# Mutating a minibinder against a Nudix hydrolase domain

The target was a Nudix hydrolase domain-containing protein from Bacteria candidate phyla.

Target sequence: MQLLKIIKHSDLFLPYNSESKEEVKIRKAARTVVFDNDNKIALLKVTNHNYHKLPGGGVEEGEDLAKALEREAMEEIGCKILVTAEIGKIIEHRDEWNLKQESYCYLAKLVGEKGQPDFTEKEMNDGFEIVWVSLDEAIEKLEKDLPDSHEGKFIKVRDLCFIKEAKKII

Starting binder sequence: GLTPEQRERASAAFAEFRARKQKDIERRPDRFDPERRRKIARMLRLMEDFIEGRLPSSELRAAMNDFVNYFDDDLDDFAYLLNLR

Predicted starting complex, target first:
């Protein structure tokens, strides 16, 4: 999968010096730009931290990327999806977590009807809401986002890059 | 070691985190087989041991790396405890 961007901690924050010499942990995640039947894509609005993100999350033990994406789509937007193309890969160096995150993003289409998400308590406390918007509206929303969390600042850069790349492909 | 003020903040954050995990298990039992429940219980004990000064931050960070694929939405809570100022 094509590497689209590397997002370093120093791109977003002052340098972080870990006192630990432990090996950097690598985490794989699957994400999607999924179109419904009205040519809208799904975003998750993180209401209490002022940003939007694409559906997706980490690959769990015993999963490949495809299974992780299927599970995350059901959990976060209540939808079955069909992957139609690869968008690309983004690497994040989250130095405060001693973490290298590799996000693999896919184009997809909605299969069947929209259902209900199954949010965790943390997601409910963060004010997760599903919004379906045009791809151009999604770009505008992420460009205007003002995340107040370290995670949100990485996500804004990452997911905006994925959505813009999706626009080039379609 | 944590200062008394740091420990107070950490203990409050841990209580909230623990309550969220308990509610997640109650509301989503199909997502929490016995192995996953054991890992959550171990994680909670390690976080508490760190807060109480029985576990150094390097050991909590190492343990977190073992759990990253199970606790994806919990990374901010770990980062908070590991970076108390």
């Amino acid at each position: 999968m094509q590497l689209l961007k590397i997002i370093k901690h120093s791109d977003l924050f002052l340098p972080y010096n870990s006192e630990s010499k432990e090996e950097v942990k690598i985490r794989k995640a699957a994400r999607t730009v999924v179109f419904d039947n009205d040519n809208k894509i799904a975003l998750l609005k993180v209401t209490n931290h002022n940003y939007h993100k694409l559906p997706g999350g980490g690959v769990e033990e015993g999963e490949d990327l495809a299974k992780a994406l299927e599970r995350e789509a059901m959990e976060e937007i209540g939808c079955k999806i069909l992957v139609t193309a690869e968008i690309g890969k983004i690497i994040e160096h989250r130095d405060e977590w001693n973490l290298k995150q590799e996000s693999y993003c896919y184009l997809a289409k909605l299969v069947g009807e929209k259902g209900q998400p199954d949010f965790t308590e943390k997601e409910m406390n963060d004010g997760f809401e599903i919004v379906w918007v045009s791809l151009d509206e999604a770009i505008e929303k992420l460009e205007k986002d003002l995340p107040d969390s370290h995670e949100g600042k990485f996500i804004k850069v990452r997911d905006l890059c994925f959505i813009k790349e999706a626009k080039k492909i379609i | 070691g944590l200062t008394p003020e740091q420990r107070e903040r950490a203990s409050a954050a841990f209580a909230e985190f623990r309550a969220r995990k308990q509610k997640d298990i109650e509301r989503r039992p199909d997502r929490f087989d016995p192995e996953r429940r054991r890992k959550i219980a171990r994680m909670l004990r390690l976080m508490e041991d760190f807060i109480e000064g029985r576990l150094p931050s390097s050991e909590l960070r190492a343990a977190m790396n073992d759990f990253v694929n199970y606790f994806d939405d919990d990374l901010d809570d770990f980062a908070y405890l590991l970076n108390l100022r």

All structures and binding outcomes described here were predicted by computation, and none was measured.

## 1. K23N

The first mutant carried K23N in binder helix 1, where the lysine had rested against target E121. It was inferior by the score, so the starting sequence remained the working design. N23 hydrogen-bonded to E121, but binder R27 lost its bond to the backbone of target F119, and binder R28 its salt bridge to target E75. The shorter, neutral side chain may have unsettled its neighbors.

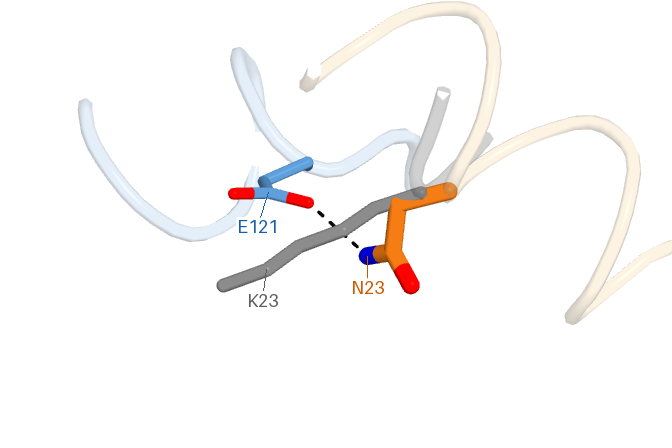
K23N beside target E121, with the old side chain in gray, the new one in orange and the target in blue. Only one of the repeated predictions is pictured each time, with dashes for its possible hydrogen bonds; the text counts only contacts that most of the models share.

## 2. R36K/F67L

R36K replaced a helix 2 arginine that paired with target E60, while F67L altered a helix 3 residue with no stable target contact. The mutant was superior by the score and became the working design. K36 kept the salt bridge, and L67 stayed off the interface. Binder R61 now reached target Y16 and E96, and binder M64 met target W97. Helix 3 may have settled more favorably, though neither mutation could be credited alone.

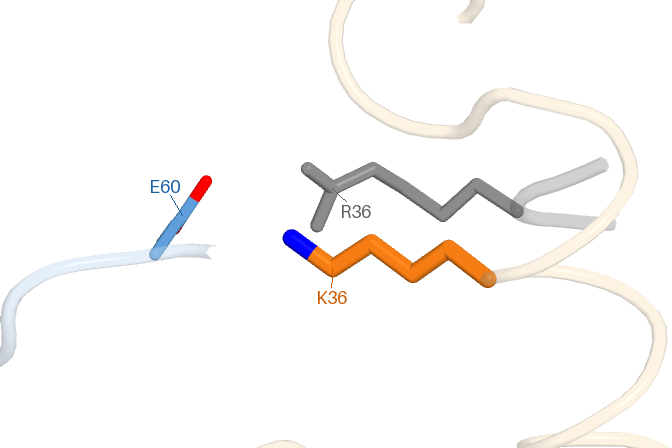
R36K beside target E60.

## 3. E35Y/L75E

Before E35Y/L75E, binder E35 in helix 2 lay near the like charge of target E61, and L75 in helix 4 leaned on target W97. By the score, this pair was inferior to the working design. Y35 lay against E61, while E75 kept the W97 contact and formed a salt bridge with target R94, but approached target E151. Placing an acid beside an aromatic ring and another acid may have outweighed the gains, although the two mutations were not separated.

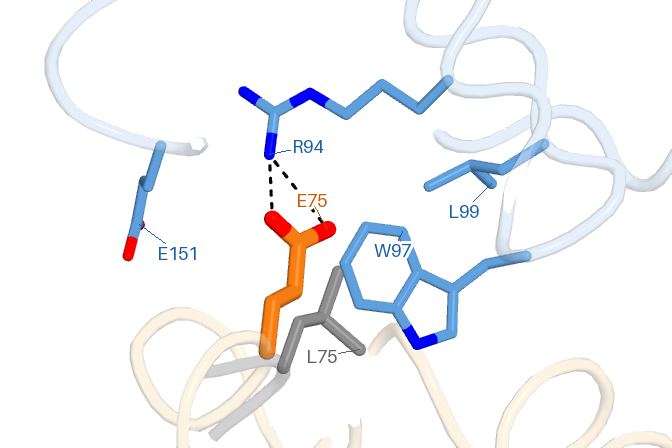
L75E among target R94, W97, L99 and E151.

## 4. R61I/A79V

R61I removed a helix 3 arginine bonded to target Y16 and E96, and A79V enlarged a helix 4 alanine that grazed target E96 and W97. The result was far inferior by the score. V79 touched W97, but I61 made no lasting target contact. Loss of the arginine's reach and hydrogen bonds was a plausible cause, with the valine's share unknown.

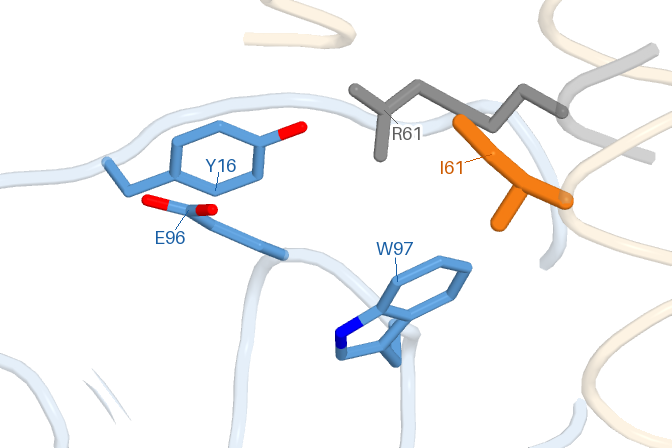
R61I with target Y16, E96 and W97.

## 5. K23Y/R31Q

K23Y changed the lysine lying against target E121, and R31Q neutralized a loop arginine that bridged target E60 and E75 near target R71. This mutant proved far inferior by the score. It could not be placed reliably on the target, so its contacts were unknown. Either the lost positive charges or the bulky tyrosine could have been responsible.

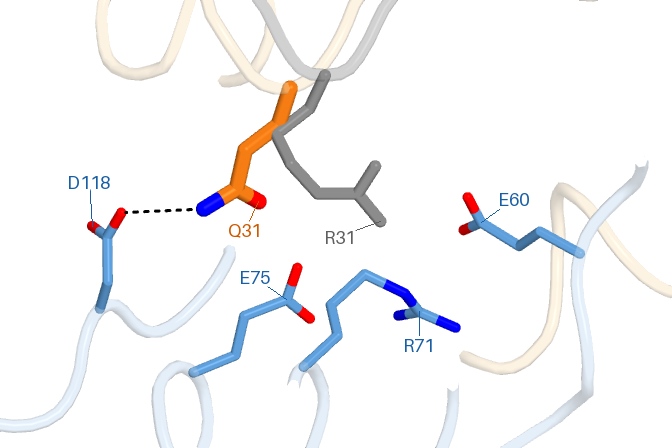
R31Q with target E60, R71, E75 and D118.

## 6. K23R

K23R preserved the positive charge of the binder residue touching target E121. By the score, it was far inferior. R23 formed a salt bridge with E121, yet binder R27 lost its bonds to target D118 and F119, and binder R28 its pairing with target E75. Since asparagine had caused similar losses, the site seemed to favor the particular shape of lysine.

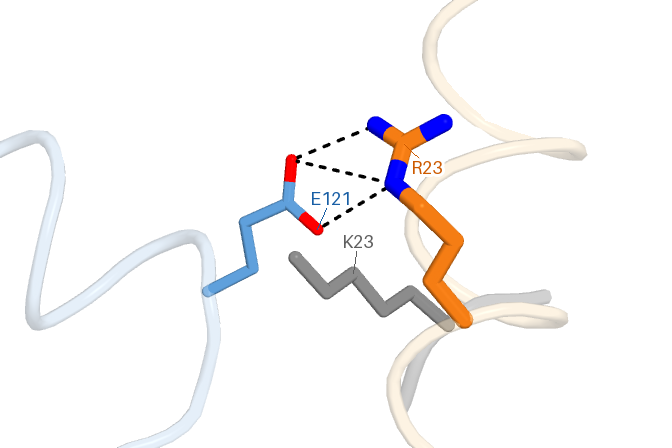
K23R beside target E121.

## 7. Y70R

In helix 3, Y70R replaced a tyrosine hydrogen-bonded to target E61. The mutant was far inferior by the score, and no dependable model of the complex emerged. Arginine could in principle have paired with the glutamate, but there were no contacts from which to explain the result.

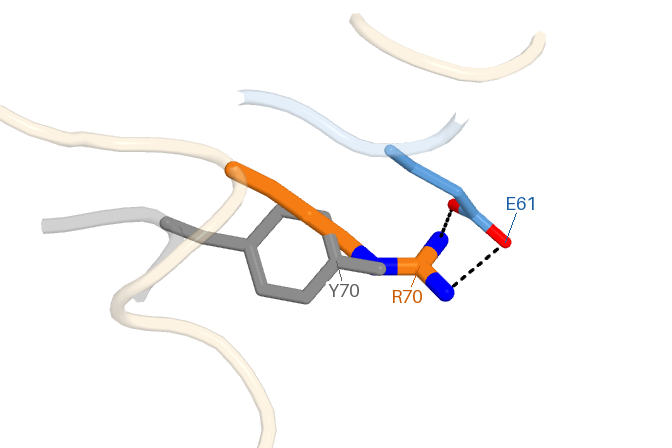
Y70R beside target E61.

## 8. K23R/D72E

K23R, next to target E121, was combined with D72E, which lengthened a loop aspartate paired with target R27. Together they were far inferior by the score. Both new residues formed salt bridges with those partners, and binder E72 also bonded to the backbone of target G58 while approaching the target's own E72. K23R alone had already been very costly, so the effect of D72E remained unclear.

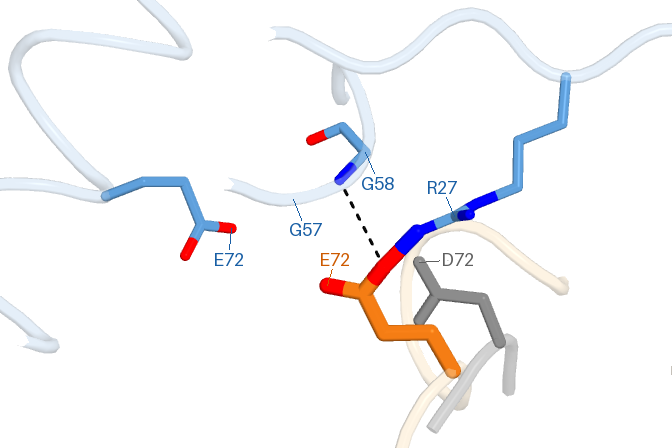
D72E with target R27, G57, G58 and E72.

## 9. A79R

A79R put a long, basic side chain in helix 4, where alanine had scarcely reached target E96 and W97. Superior by the score, this mutant became the working design. R79 lay against target E96 and H150, forming a salt bridge with the first and a hydrogen bond with the second. Binder L75 gained contact with target E151, though binder R61 gave up its salt bridge to E96. Arginine probably helped by spanning a gap to polar partners.

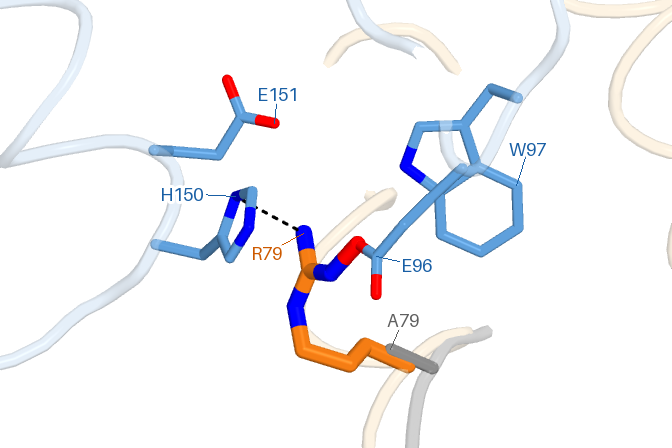
A79R among target E96, W97, H150 and E151.

## 10. L82D

Farther along helix 4, L82D replaced a leucine resting on target W97. The score showed it to be far inferior. D82 only brushed target Y16 and E96. The likely cost lay in stripping nonpolar cover from the tryptophan and bringing a carboxylate toward a glutamate.

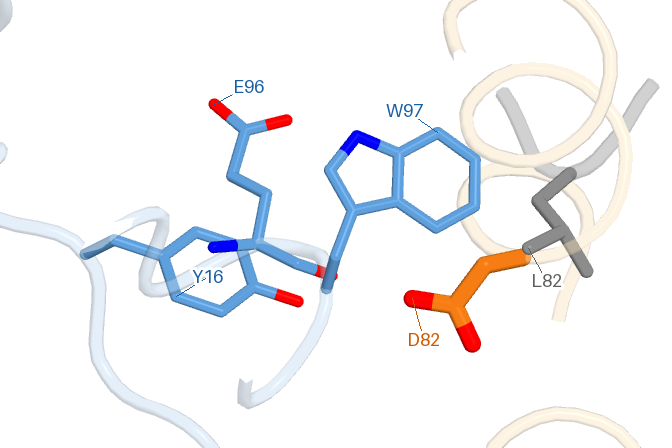
L82D with target Y16, E96 and W97.

## 11. D72G

D72G removed the loop side chain that lay against target R27 and formed a salt bridge with it. The mutant was superior by the score and was carried forward as the working design. G72 hydrogen-bonded to that arginine through its backbone, binder D73 took over the salt bridge, and binder V68 gained contact with the same residue. Glycine's conformational freedom may have allowed the loop to fit more closely.

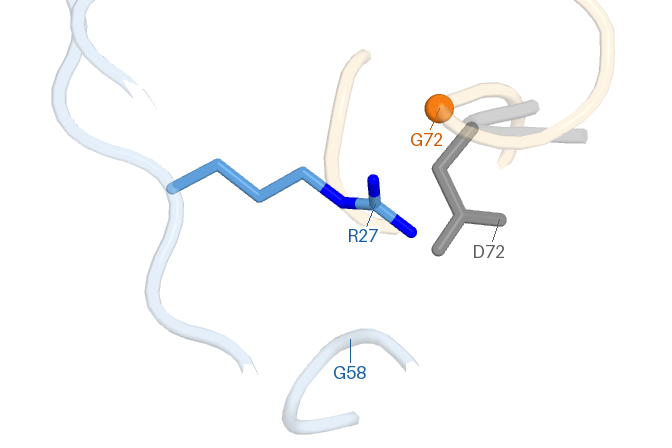
D72G with target R27 and G58.

## 12. D33S/M64I

D33S altered a loop residue without a stable target contact, and M64I replaced the helix 3 methionine lying on target W97. This combination was far inferior by the score. Neither new residue engaged the target, and binder V68 and G72 lost their contacts with target R27. The shorter, branched isoleucine probably could not reach the tryptophan, although an effect of D33S was not excluded.

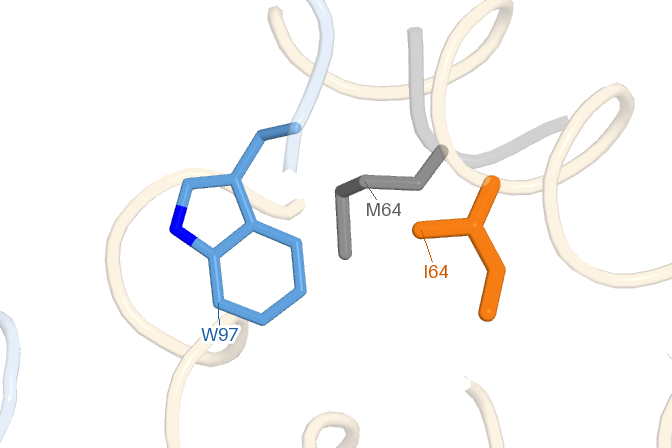
M64I beside target W97.

## 13. D66Q/V68I

Both mutations of D66Q/V68I fell in helix 3, where D66 lightly touched target K25 and V68 nestled against target K25, R27 and L99. By the score, the mutant was far inferior. The new side chains kept the same partners, but binder G72 lost its backbone bond to target R27. Isoleucine's extra bulk might have disturbed the loop, though so small a change in contacts did not fully explain the drop.

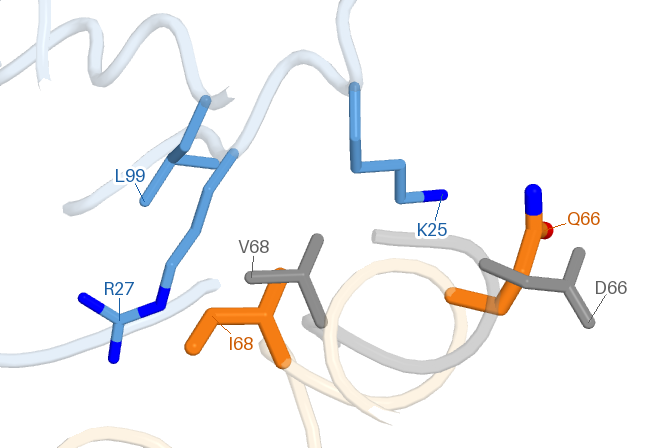
D66Q/V68I with target K25, R27 and L99.

## 14. R20D

R20D reversed the charge of a helix 1 residue lying across target E121 and K122. It was far inferior to the working design by the score. D20 still touched E121, now acid against acid, and salt bridges from binder K23 to target E121 and from binder R27 to target D118 disappeared. Repulsion probably disturbed the seating of helix 1.

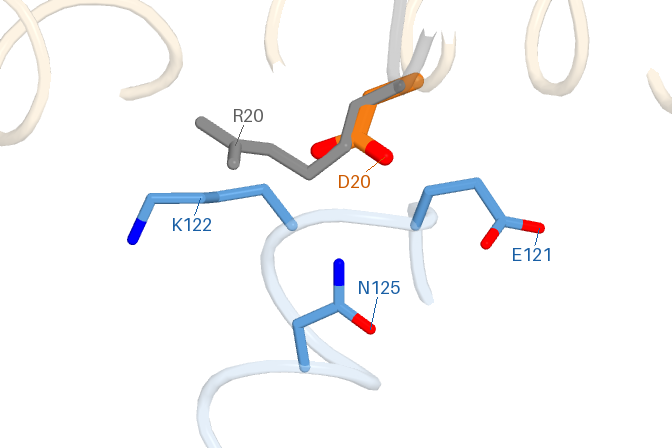
R20D with target E121, K122 and N125.

## 15. R20D/V68I

R20D/V68I changed both the arginine against target E121 and K122 and the valine against target K25, R27 and L99. The pair came out far inferior by the score. D20 hydrogen-bonded to target N125 but remained close to the charge of E121, while I68 lost contact with K25. The charge reversal could have accounted for the result by itself.

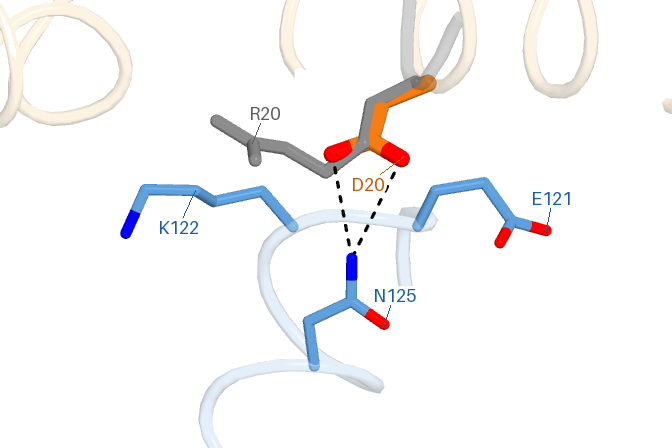
R20D in the double mutant, with target E121, K122 and N125.

## 16. I25L/V68I

I25L, at a helix 1 position with no lasting target contact, accompanied V68I at the site touching target K25, R27 and L99. The score placed this mutant as far inferior. L25 stayed off the interface, I68 lost K25, and binder R31 and R61 lost their bonds to target E60 and Y16, respectively. Every mutant containing V68I had fared poorly, suggesting a site sized for valine, but that mutation was never tested alone.

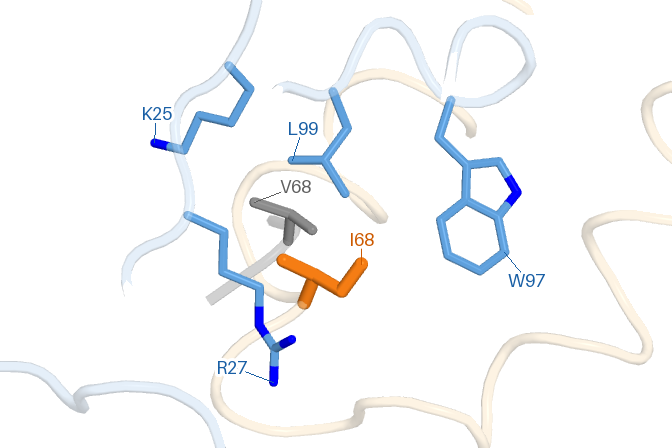
V68I with target K25, R27, W97 and L99.

## 17. T3S

T3S trimmed a loop residue near the binder's N terminus that had no stable contact with the target. The mutant was roughly equivalent by the score, and the working design was retained. S3 likewise did not engage the target, so the missing methyl group probably mattered little.

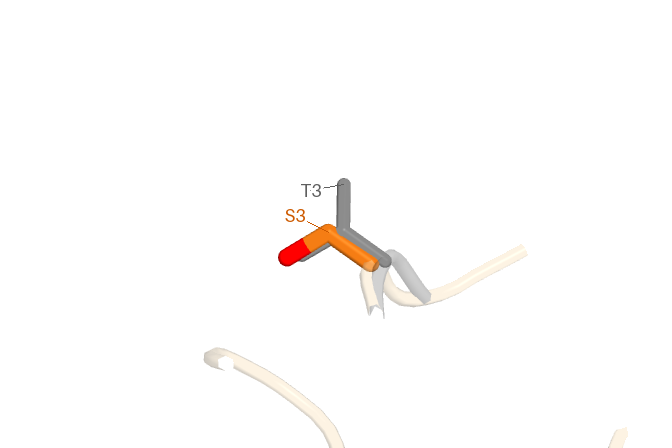
T3S, with no target residue near enough to be drawn.

## The final design and the target's preferences

The best design carried R36K/F67L/D72G/A79R. It was far superior to the start by the score, and its interface was predicted with confidence.

Final binder sequence: GLTPEQRERASAAFAEFRARKQKDIERRPDRFDPEKRRKIARMLRLMEDFIEGRLPSSELRAAMNDLVNYFGDDLDDFRYLLNLR

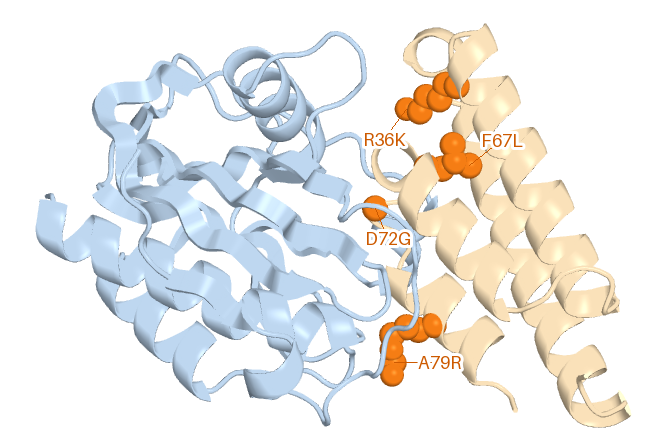
The final complex, with the target in pale blue, the binder in pale orange and the side chains that differ from the start as orange spheres.

The predictions favored basic binder residues along the target's acidic surfaces: R20 and K23 at target E121, R27 and R28 at target D118, and R31 at target E60 and E75. They also favored arginine's long reach at binder position 79, beside target E96 and H150, and probably at position 61, beside target Y16.

Around target W97, the favored arrangement was a nonpolar cluster of binder M64, L75, F78 and L82. Near target R27, it was a compact valine at binder position 68 and glycine at 72, with binder D73 supplying the salt bridge.

The predictions argued against acids at binder positions 20 and 82, asparagine or arginine at 23, and arginine at 70. Less certainly, because the evidence came from double mutants, they disfavored glutamine at 31, glutamate at 75 and isoleucine at 61, 64 or 68.